# Refining a nanobody against a putative lumazine-binding protein

The target is a putative lumazine-binding protein from Rhizobium, possibly one domain of it, and the binder is a nanobody (VHH).

Target sequence: MTRLFGVKNEVCTLWHERIDIWQFRHWQRLLQPCEFARPTTMGNTMRRDTELLDAIQIYFDALYACDLALFDQVFHPACSLFDADEGRITVDPIANYRQVIAKRVSPASRAQDREDEIILIDWLSPKAATVKVRPRIHANIFIDHLCFARGAEGWRIVAKVWHLESVKS

Starting nanobody: EVQLVESGGGLVQAGGSLRLSCVASGITENPKMMAWYRQPPGNERDWVATIKSERKFYADSVKGRFTVSRDNAKNTLYLQMNSLEPEDTATYYCWDFKDEIWGQGTLVTVSS

Computed backbone of the complex, before any changes:
């Protein structure tokens, strides 16, 4: 956090690359008096970030509630999920993952605490970003790389690489 | 259809050991991520251990005493329980992440 409070260019650069949703809101309040905060850039960044942040929230809500309408809104039909924990790449096309979500007993039905976090937003371009998130599904804490792209229908996930980070007791 | 059957529970004196087994049937591929849970009498189901590939995770209350493992050739998940304490008394359940199914449970009773 020390680099986020300096007047160095490195602090301002970090503003665009690594923010969780809680830190993003606090960062805006703490960094608005910063002489290197750029009101025009902040305004455009906030509008663009708001659209992407809304899409990420739809992702979290879709998994928390196992809501297929939200799932279909945020995932591109050509999306696949990948994991490599077994030393080989396992691939699940999105249609298969959709059936998993359809069968899952939702965390919402168990009134489970939400611990979802955005760790990093890494912009490739104004219409493409890789987002690192940490969702909780029941006892499991996952860490995901979500590749988002913005088309005519808005922001959608076109690829997800996931990893089981930890399990809560 | 995937089914999980636990076995190996029973009565054991404090300090003793048991090995639980969970056989998975009806699977199309080896389960990637499986877990053990337990439900003490009159209490909610608590997480015990998880295995994903070769990575193993344990609840603090069992760390160092319990070992989760599996034999992919037999589609069997194991829980080796050592240094058992009366507080370990519970019905132990096997769980499969992908299909989100539970076994029927196997009762472990640890007497003092």
């Amino acid at each position: 956090m020390t680099r986020l409070f300096g007047v160095k260019n490195e602090v301002c650069t970090l503003w665009h690359e690594r923010i969780d949703i809680w830190q993003f809101r606090h960062w805006q309040r703490l960094l608005q008096p910063c002489e290197f905060a750029r009101p025009t850039t902040m305004g455009n960044t906030m509008r663009r970030d708001t659209e992407l942040l809304d899409a990420i929230q739809i992702y979290f809500d879709a998994l928390y509630a196992c809501d297929l309408a939200l799932f279909d809104q945020v995932f591109h039909p050509a999306c696949s999920l990948f994991d490599a924990d077994e030393g080989r790449i396992t691939v699940d096309p999105i249609a298969n993952y959709r059936q998993v979500i359809a069968k899952r007993v939702s965390p919402a039905s168990r009134a489970q605490d939400r611990e979802d976090e955005i760790i990093l937003i890494d912009w490739l371009s104004p219409k493409a970003a890789t987002v690192k998130v940490r969702p909780r599904i029941h006892a499991n804490i996952f860490i995901d790389h979500l590749c988002f792209a913005r088309g005519a229908e808005g922001w959608r996930i076109v690829a997800k690489v996931w990893h089981l980070e930890s399990v809560k007791s | 259809e995937v089914q999980l059957v636990e076995s190996g529970g029973g009565l054991v004196q404090a300090g003793g050991s048991l090995r639980l087994s969970c056989v998975a049937s009806g699977i199309t591929e080896n389960p990637k991520m499986m877990a053990w849970y337990r439900q003490p009498p009159g209490n909610e189901r608590d997480w015990v251990a998880t295995i994903k590939s070769e990575r193993k995770f344990y609840a603090d209350s069992v760390k160092g005493r319990f070992t989760v493992s599996r034999d992919n050739a037999k589609n069997t998940l194991y829980l080796q329980m050592n240094s058992l304490e009366p507080e370990d008394t519970a019905t132990y359940y096997c769980w499969d992440f992908k299909d989100e199914i539970w076994g029927q449970g196997t009762l472990v009773t640890v007497s003092s």

The target site combines nonpolar strand residues (Phe142, Trp162, Leu164 and Val167), an acidic cluster (Asp83, Asp85 and Glu86) and a basic pair (Lys103 and Arg104). Numbering is sequential along each chain and does not follow an antibody scheme.

Each variant is made from, and compared with, the best design so far, called the current lead. All structures and outcomes are computed predictions rather than measurements, and real binding may differ.

## S53A

Ser53, in the binder's CDR2, rests against target Glu86. The alanine variant ranks better and becomes the current lead. Ala53 touches both Asp85 and Glu86 of the target, suggesting that a small side chain fits beside these acids without needing a hydroxyl.

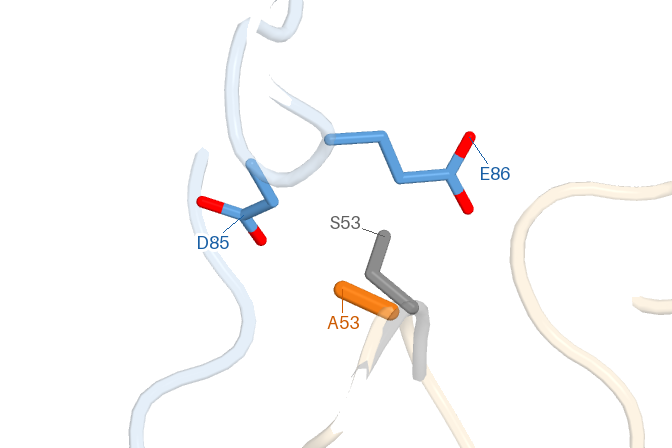
S53A is shown beside target Asp85 and Glu86, with the old side chain gray, the new one orange and target residues blue. Here and below, any dashes link polar atoms that lie close in one sampled model; some don't hold up in repeat predictions, and the text doesn't count them.

## F57I

Phe57 of CDR2 lies across target Leu164, Ser166 and Val167. With isoleucine there, the design scores far below the current lead and is set aside. The model finds no reliable placement for it, so new contacts cannot be read. A branched aliphatic group probably cannot cover this strand as a flat ring does.

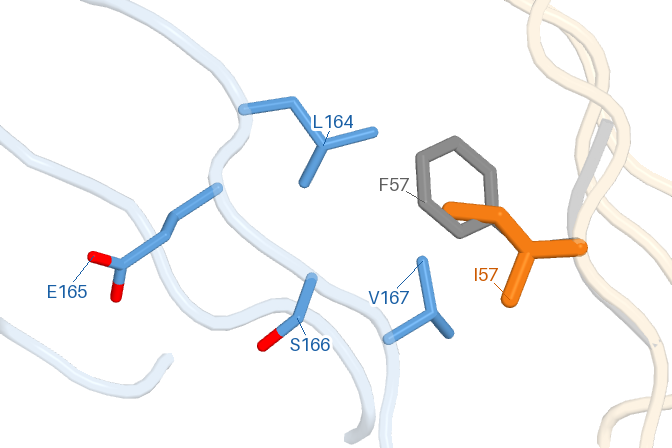
F57I is overlaid on the earlier pose, with target Leu164, Glu165, Ser166 and Val167.

## K52E

In CDR2, Lys52 forms salt bridges with target Asp83 and Asp85 and leans on Trp162 and Leu164. The predicted effect of glutamate is negative, and lysine stays. The variant's pose is uncertain, but reversing the charge likely turns attraction to the aspartates into repulsion.

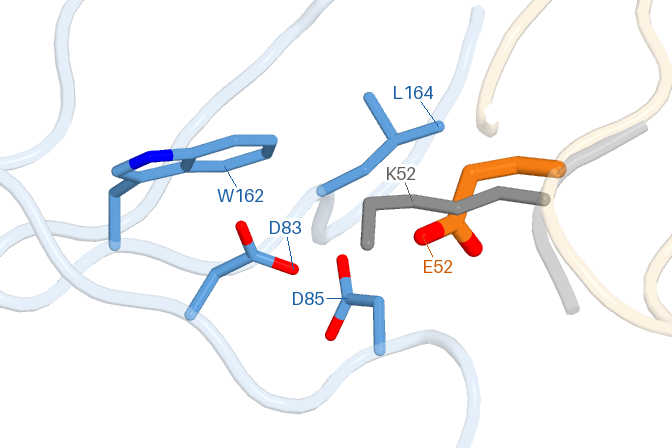
K52E appears with target Asp83, Asp85, Trp162 and Leu164.

## K32Y and D99H

This variant changes CDR1 Lys32, which touches target Glu86 and Thr90 near the like-charged Arg88, and CDR3 Asp99, which grazes target Lys103. It ranks higher, and both substitutions are carried forward. Tyr32 only brushes Glu86, and His99 is just as loosely in touch with Lys103. Relief of repulsion from Arg88 is plausible, but neither substitution can be credited alone.

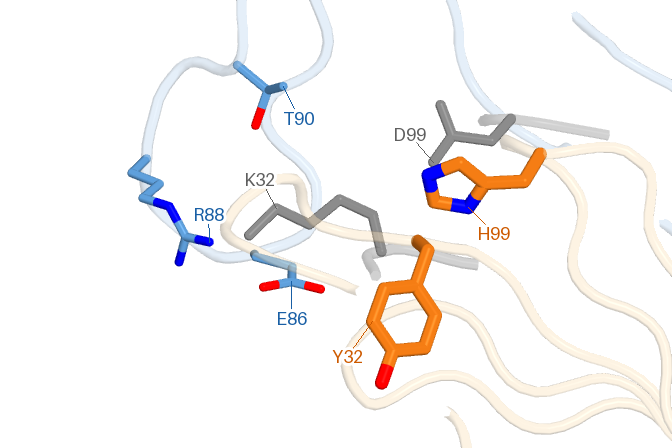
K32Y and D99H are drawn with target Glu86, Arg88 and Thr90.

## A59Y

Ala59 of CDR2 makes marginal contact with target Ser169. Tyrosine leaves the ranking essentially unchanged, so the current lead keeps alanine. The larger side chain does settle against Ser169, but added contact at the end of the target chain seems to be worth little.

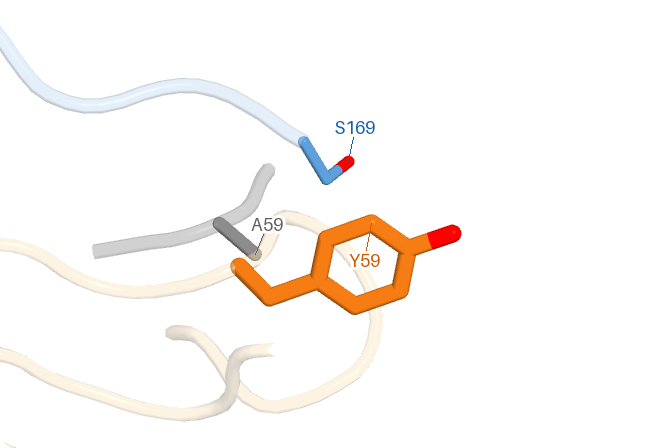
A59Y is shown next to target Ser169.

## N30L

Asn30, in CDR1, has no consistent contact with the target. Leucine is disfavored by the calculation and is not kept. It finds no steady partner either, while a salt bridge between binder Arg70 and target Glu86 disappears. The cost may be indirect, through a change in loop shape or position.

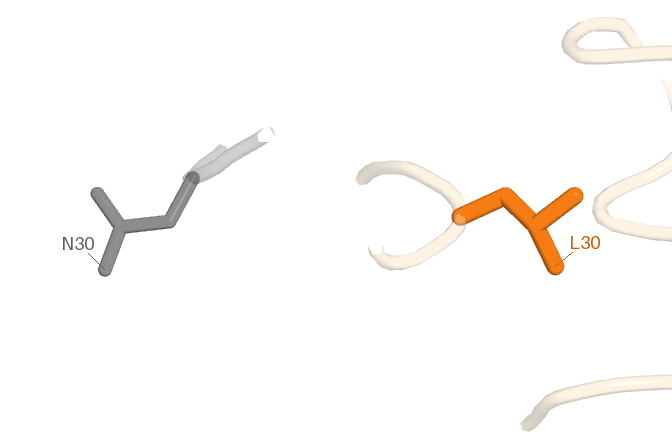
N30L is shown with the old binder overlaid on the new pose and no target residue near enough to draw.

## F57L

Leucine replaces binder Phe57, which now contacts target Leu164 and Val167. The variant ranks far worse and is dropped. No dependable complex emerges, which suggests that hydrophobic character alone is insufficient here, wherever the side chain branches.

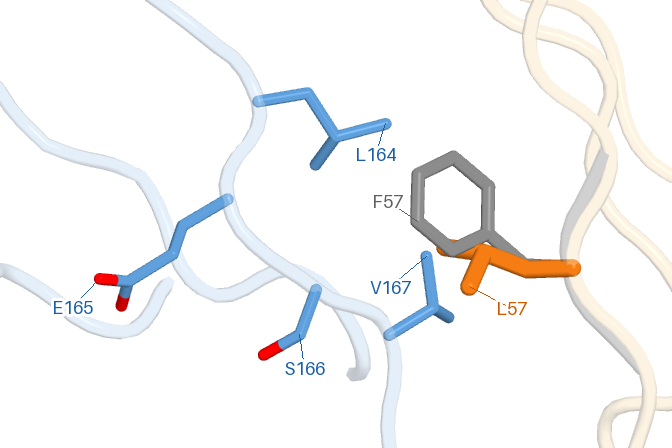
F57L is laid onto the earlier pose beside target Leu164 through Val167.

## K52E on the updated lead

The charge reversal now enters a binder carrying Tyr32 and His99, in which Lys52 still pairs with target Asp83 and Asp85. It scores far below the current lead, which stands. Again the binder cannot be placed with confidence, consistent with an acid being unwelcome beside two others.

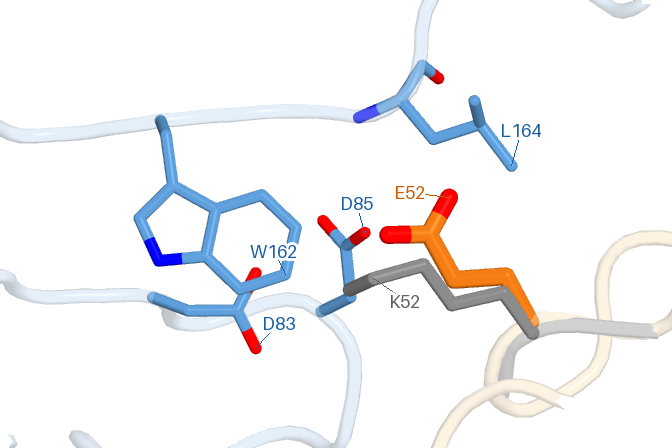
K52E is overlaid on the earlier pose, with target Asp83, Asp85, Trp162 and Leu164.

## F57Y

Tyrosine adds a hydroxyl to binder Phe57, the ring lying on target Leu164 and Val167. The predicted effect is strongly negative, so phenylalanine remains. Without a trustworthy pose the cause is unclear, though the hydroxyl may lack room or a hydrogen-bond partner.

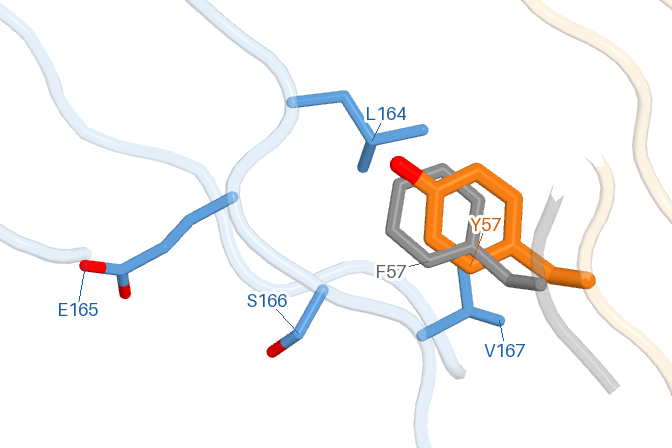
F57Y appears alongside target Leu164 through Val167.

## F57R

Arginine puts a flexible, charged side chain in place of binder Phe57, over target Leu164 and Val167. This variant ranks much lower and is discarded. Its binding geometry is unresolved, but a charged group is probably a poor match for these nonpolar partners.

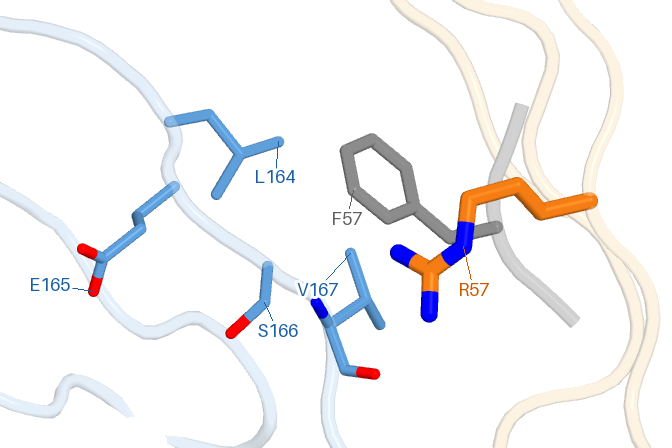
F57R is drawn with target Leu164, Glu165, Ser166 and Val167.

## P31N

Pro31 of CDR1 makes no lasting contact with the target. The calculation favors asparagine, which joins the current lead. Asn31 has no stable target partner either, so contacts do not explain the gain. Removing proline's backbone constraint may let the loop sit more comfortably.

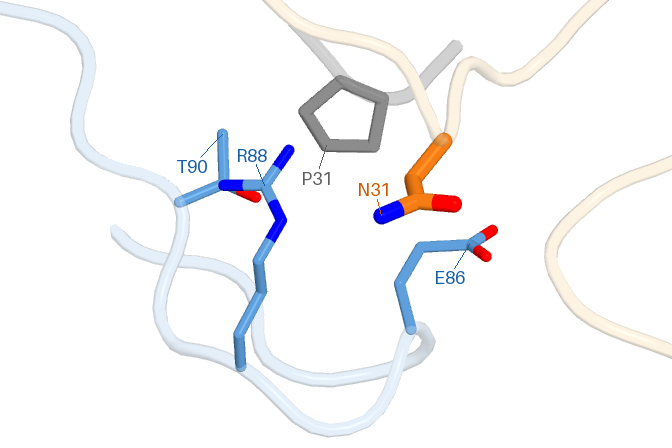
P31N is shown with target Glu86, Arg88 and Thr90.

## M33F

Met33, in CDR1, sits against target Asn140, Phe142 and Leu164. The phenylalanine variant scores far above the current lead and replaces it. Phe33 keeps Phe142 and Leu164 and trades Asn140 for Trp162, while binder Trp47 loses contact with target Ser169. A rigid ring likely fills this aromatic, nonpolar patch better than flexible methionine.

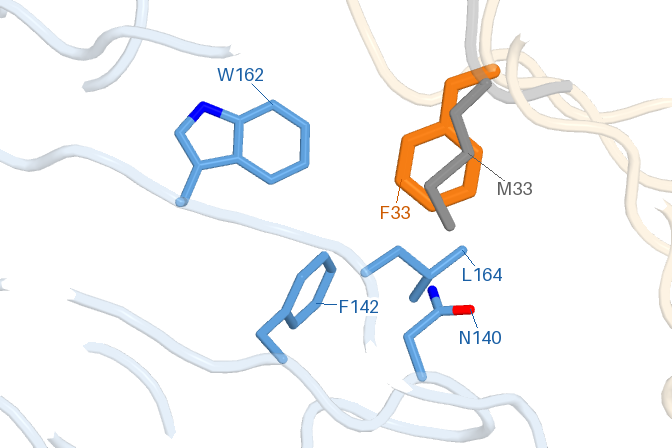
M33F appears among target Asn140, Phe142, Trp162 and Leu164.

## E100Y

Glu100 of CDR3 touches target Val100, Lys103 and Arg104, forming a salt bridge with the arginine. Tyrosine is strongly disfavored, and the current lead is retained. Of those partners, Tyr100 keeps only Arg104, without the charge pairing. Binder His99 also loses a backbone hydrogen bond to target Lys103. These losses apparently outweigh a contact gained between binder Phe57 and target Ser166.

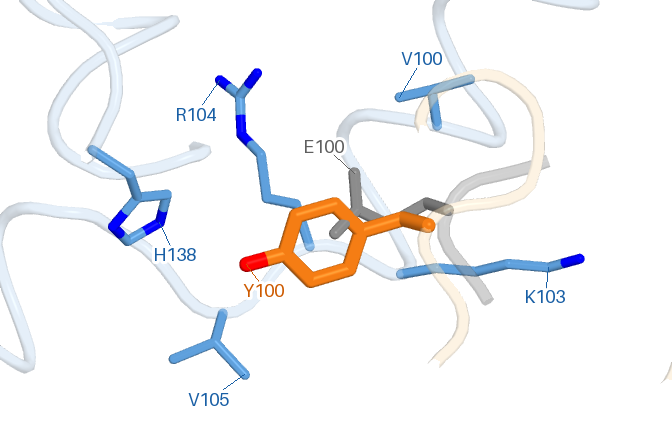
E100Y is drawn with target Val100, Lys103, Arg104, Val105 and His138.

## E100D

Aspartate keeps the charge of binder Glu100, the partner of target Arg104, on a side chain one carbon shorter. The design ranks far lower, so glutamate stays. Asp100 touches Arg104 and hydrogen-bonds to the backbone of target Val105, but forms no salt bridge. Binder Trp47, Phe97 and His99 lose interactions with target Ala139, Trp162 and Lys103, respectively. Reach therefore seems to matter along with charge.

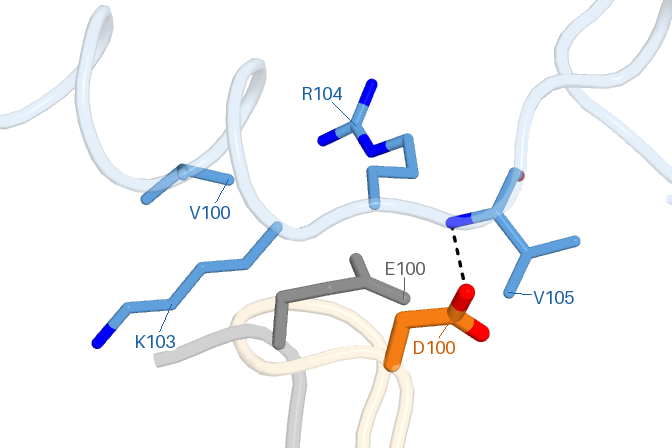
E100D is shown beside target Val100, Lys103, Arg104 and Val105.

## T50M and K52W

Two CDR2 residues are enlarged together: Thr50, which touches target Val167, and Lys52, which bridges target Asp83 and Asp85 beside Trp162 and Leu164. The predicted effect is large and negative, and neither substitution is kept. The model gives no convincing pose. Lost salt bridges or crowding could be responsible, but the two substitutions cannot be separated.

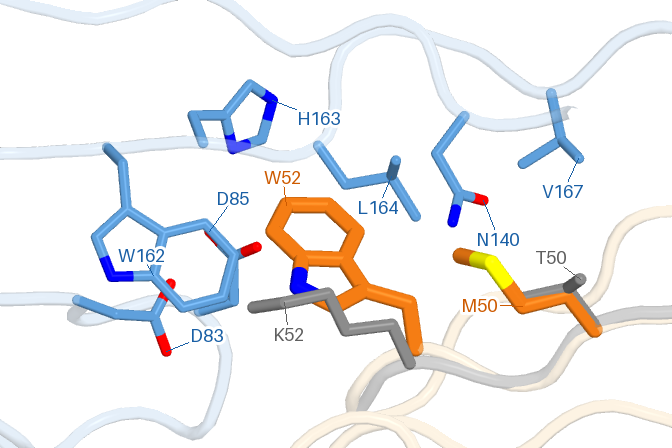
T50M and K52W are overlaid on the earlier pose, with target residues including Asp83, Asp85, Trp162, Leu164 and Val167.

## The resulting design

The best design overall carries P31N, K32Y, M33F, S53A and D99H. It ranks far better than the starting nanobody, and its interface is predicted with confidence.

Final sequence: EVQLVESGGGLVQAGGSLRLSCVASGITENNYFMAWYRQPPGNERDWVATIKAERKFYADSVKGRFTVSRDNAKNTLYLQMNSLEPEDTATYYCWDFKHEIWGQGTLVTVSS

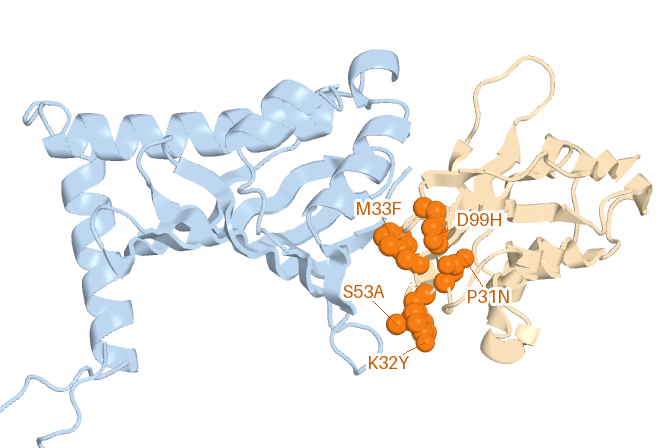
The whole final complex is shown with the target pale blue, the binder pale orange and side chains that differ from the start as orange spheres.

## What this target wants from a binder

The predictions favor phenylalanine rings over the target's nonpolar strands: binder Phe33 against Phe142, Trp162 and Leu164, and binder Phe57 against Leu164 and Val167. They also favor complementary charges of sufficient reach, with binder Lys52 meeting target Asp83 and Asp85, and binder Glu100 meeting target Arg104.

Around this core, the calculation prefers alanine at binder position 53, asparagine at 31, and Tyr32 with His99 as a pair. Other modelled contacts are untested by substitution: binder Trp47 and Phe97 add packing, binder Arg55 hydrogen-bonds along target His163 to Glu165, and binder Lys98 pairs with target Asp92.

In the binder, the predictions argue against an acid at 52, the bulky Met50 and Trp52 combination, leucine at 30, and isoleucine, leucine, tyrosine or arginine at 57. At position 100 they favor keeping both the charge and the length of glutamate, since neither tyrosine nor aspartate stands in for it.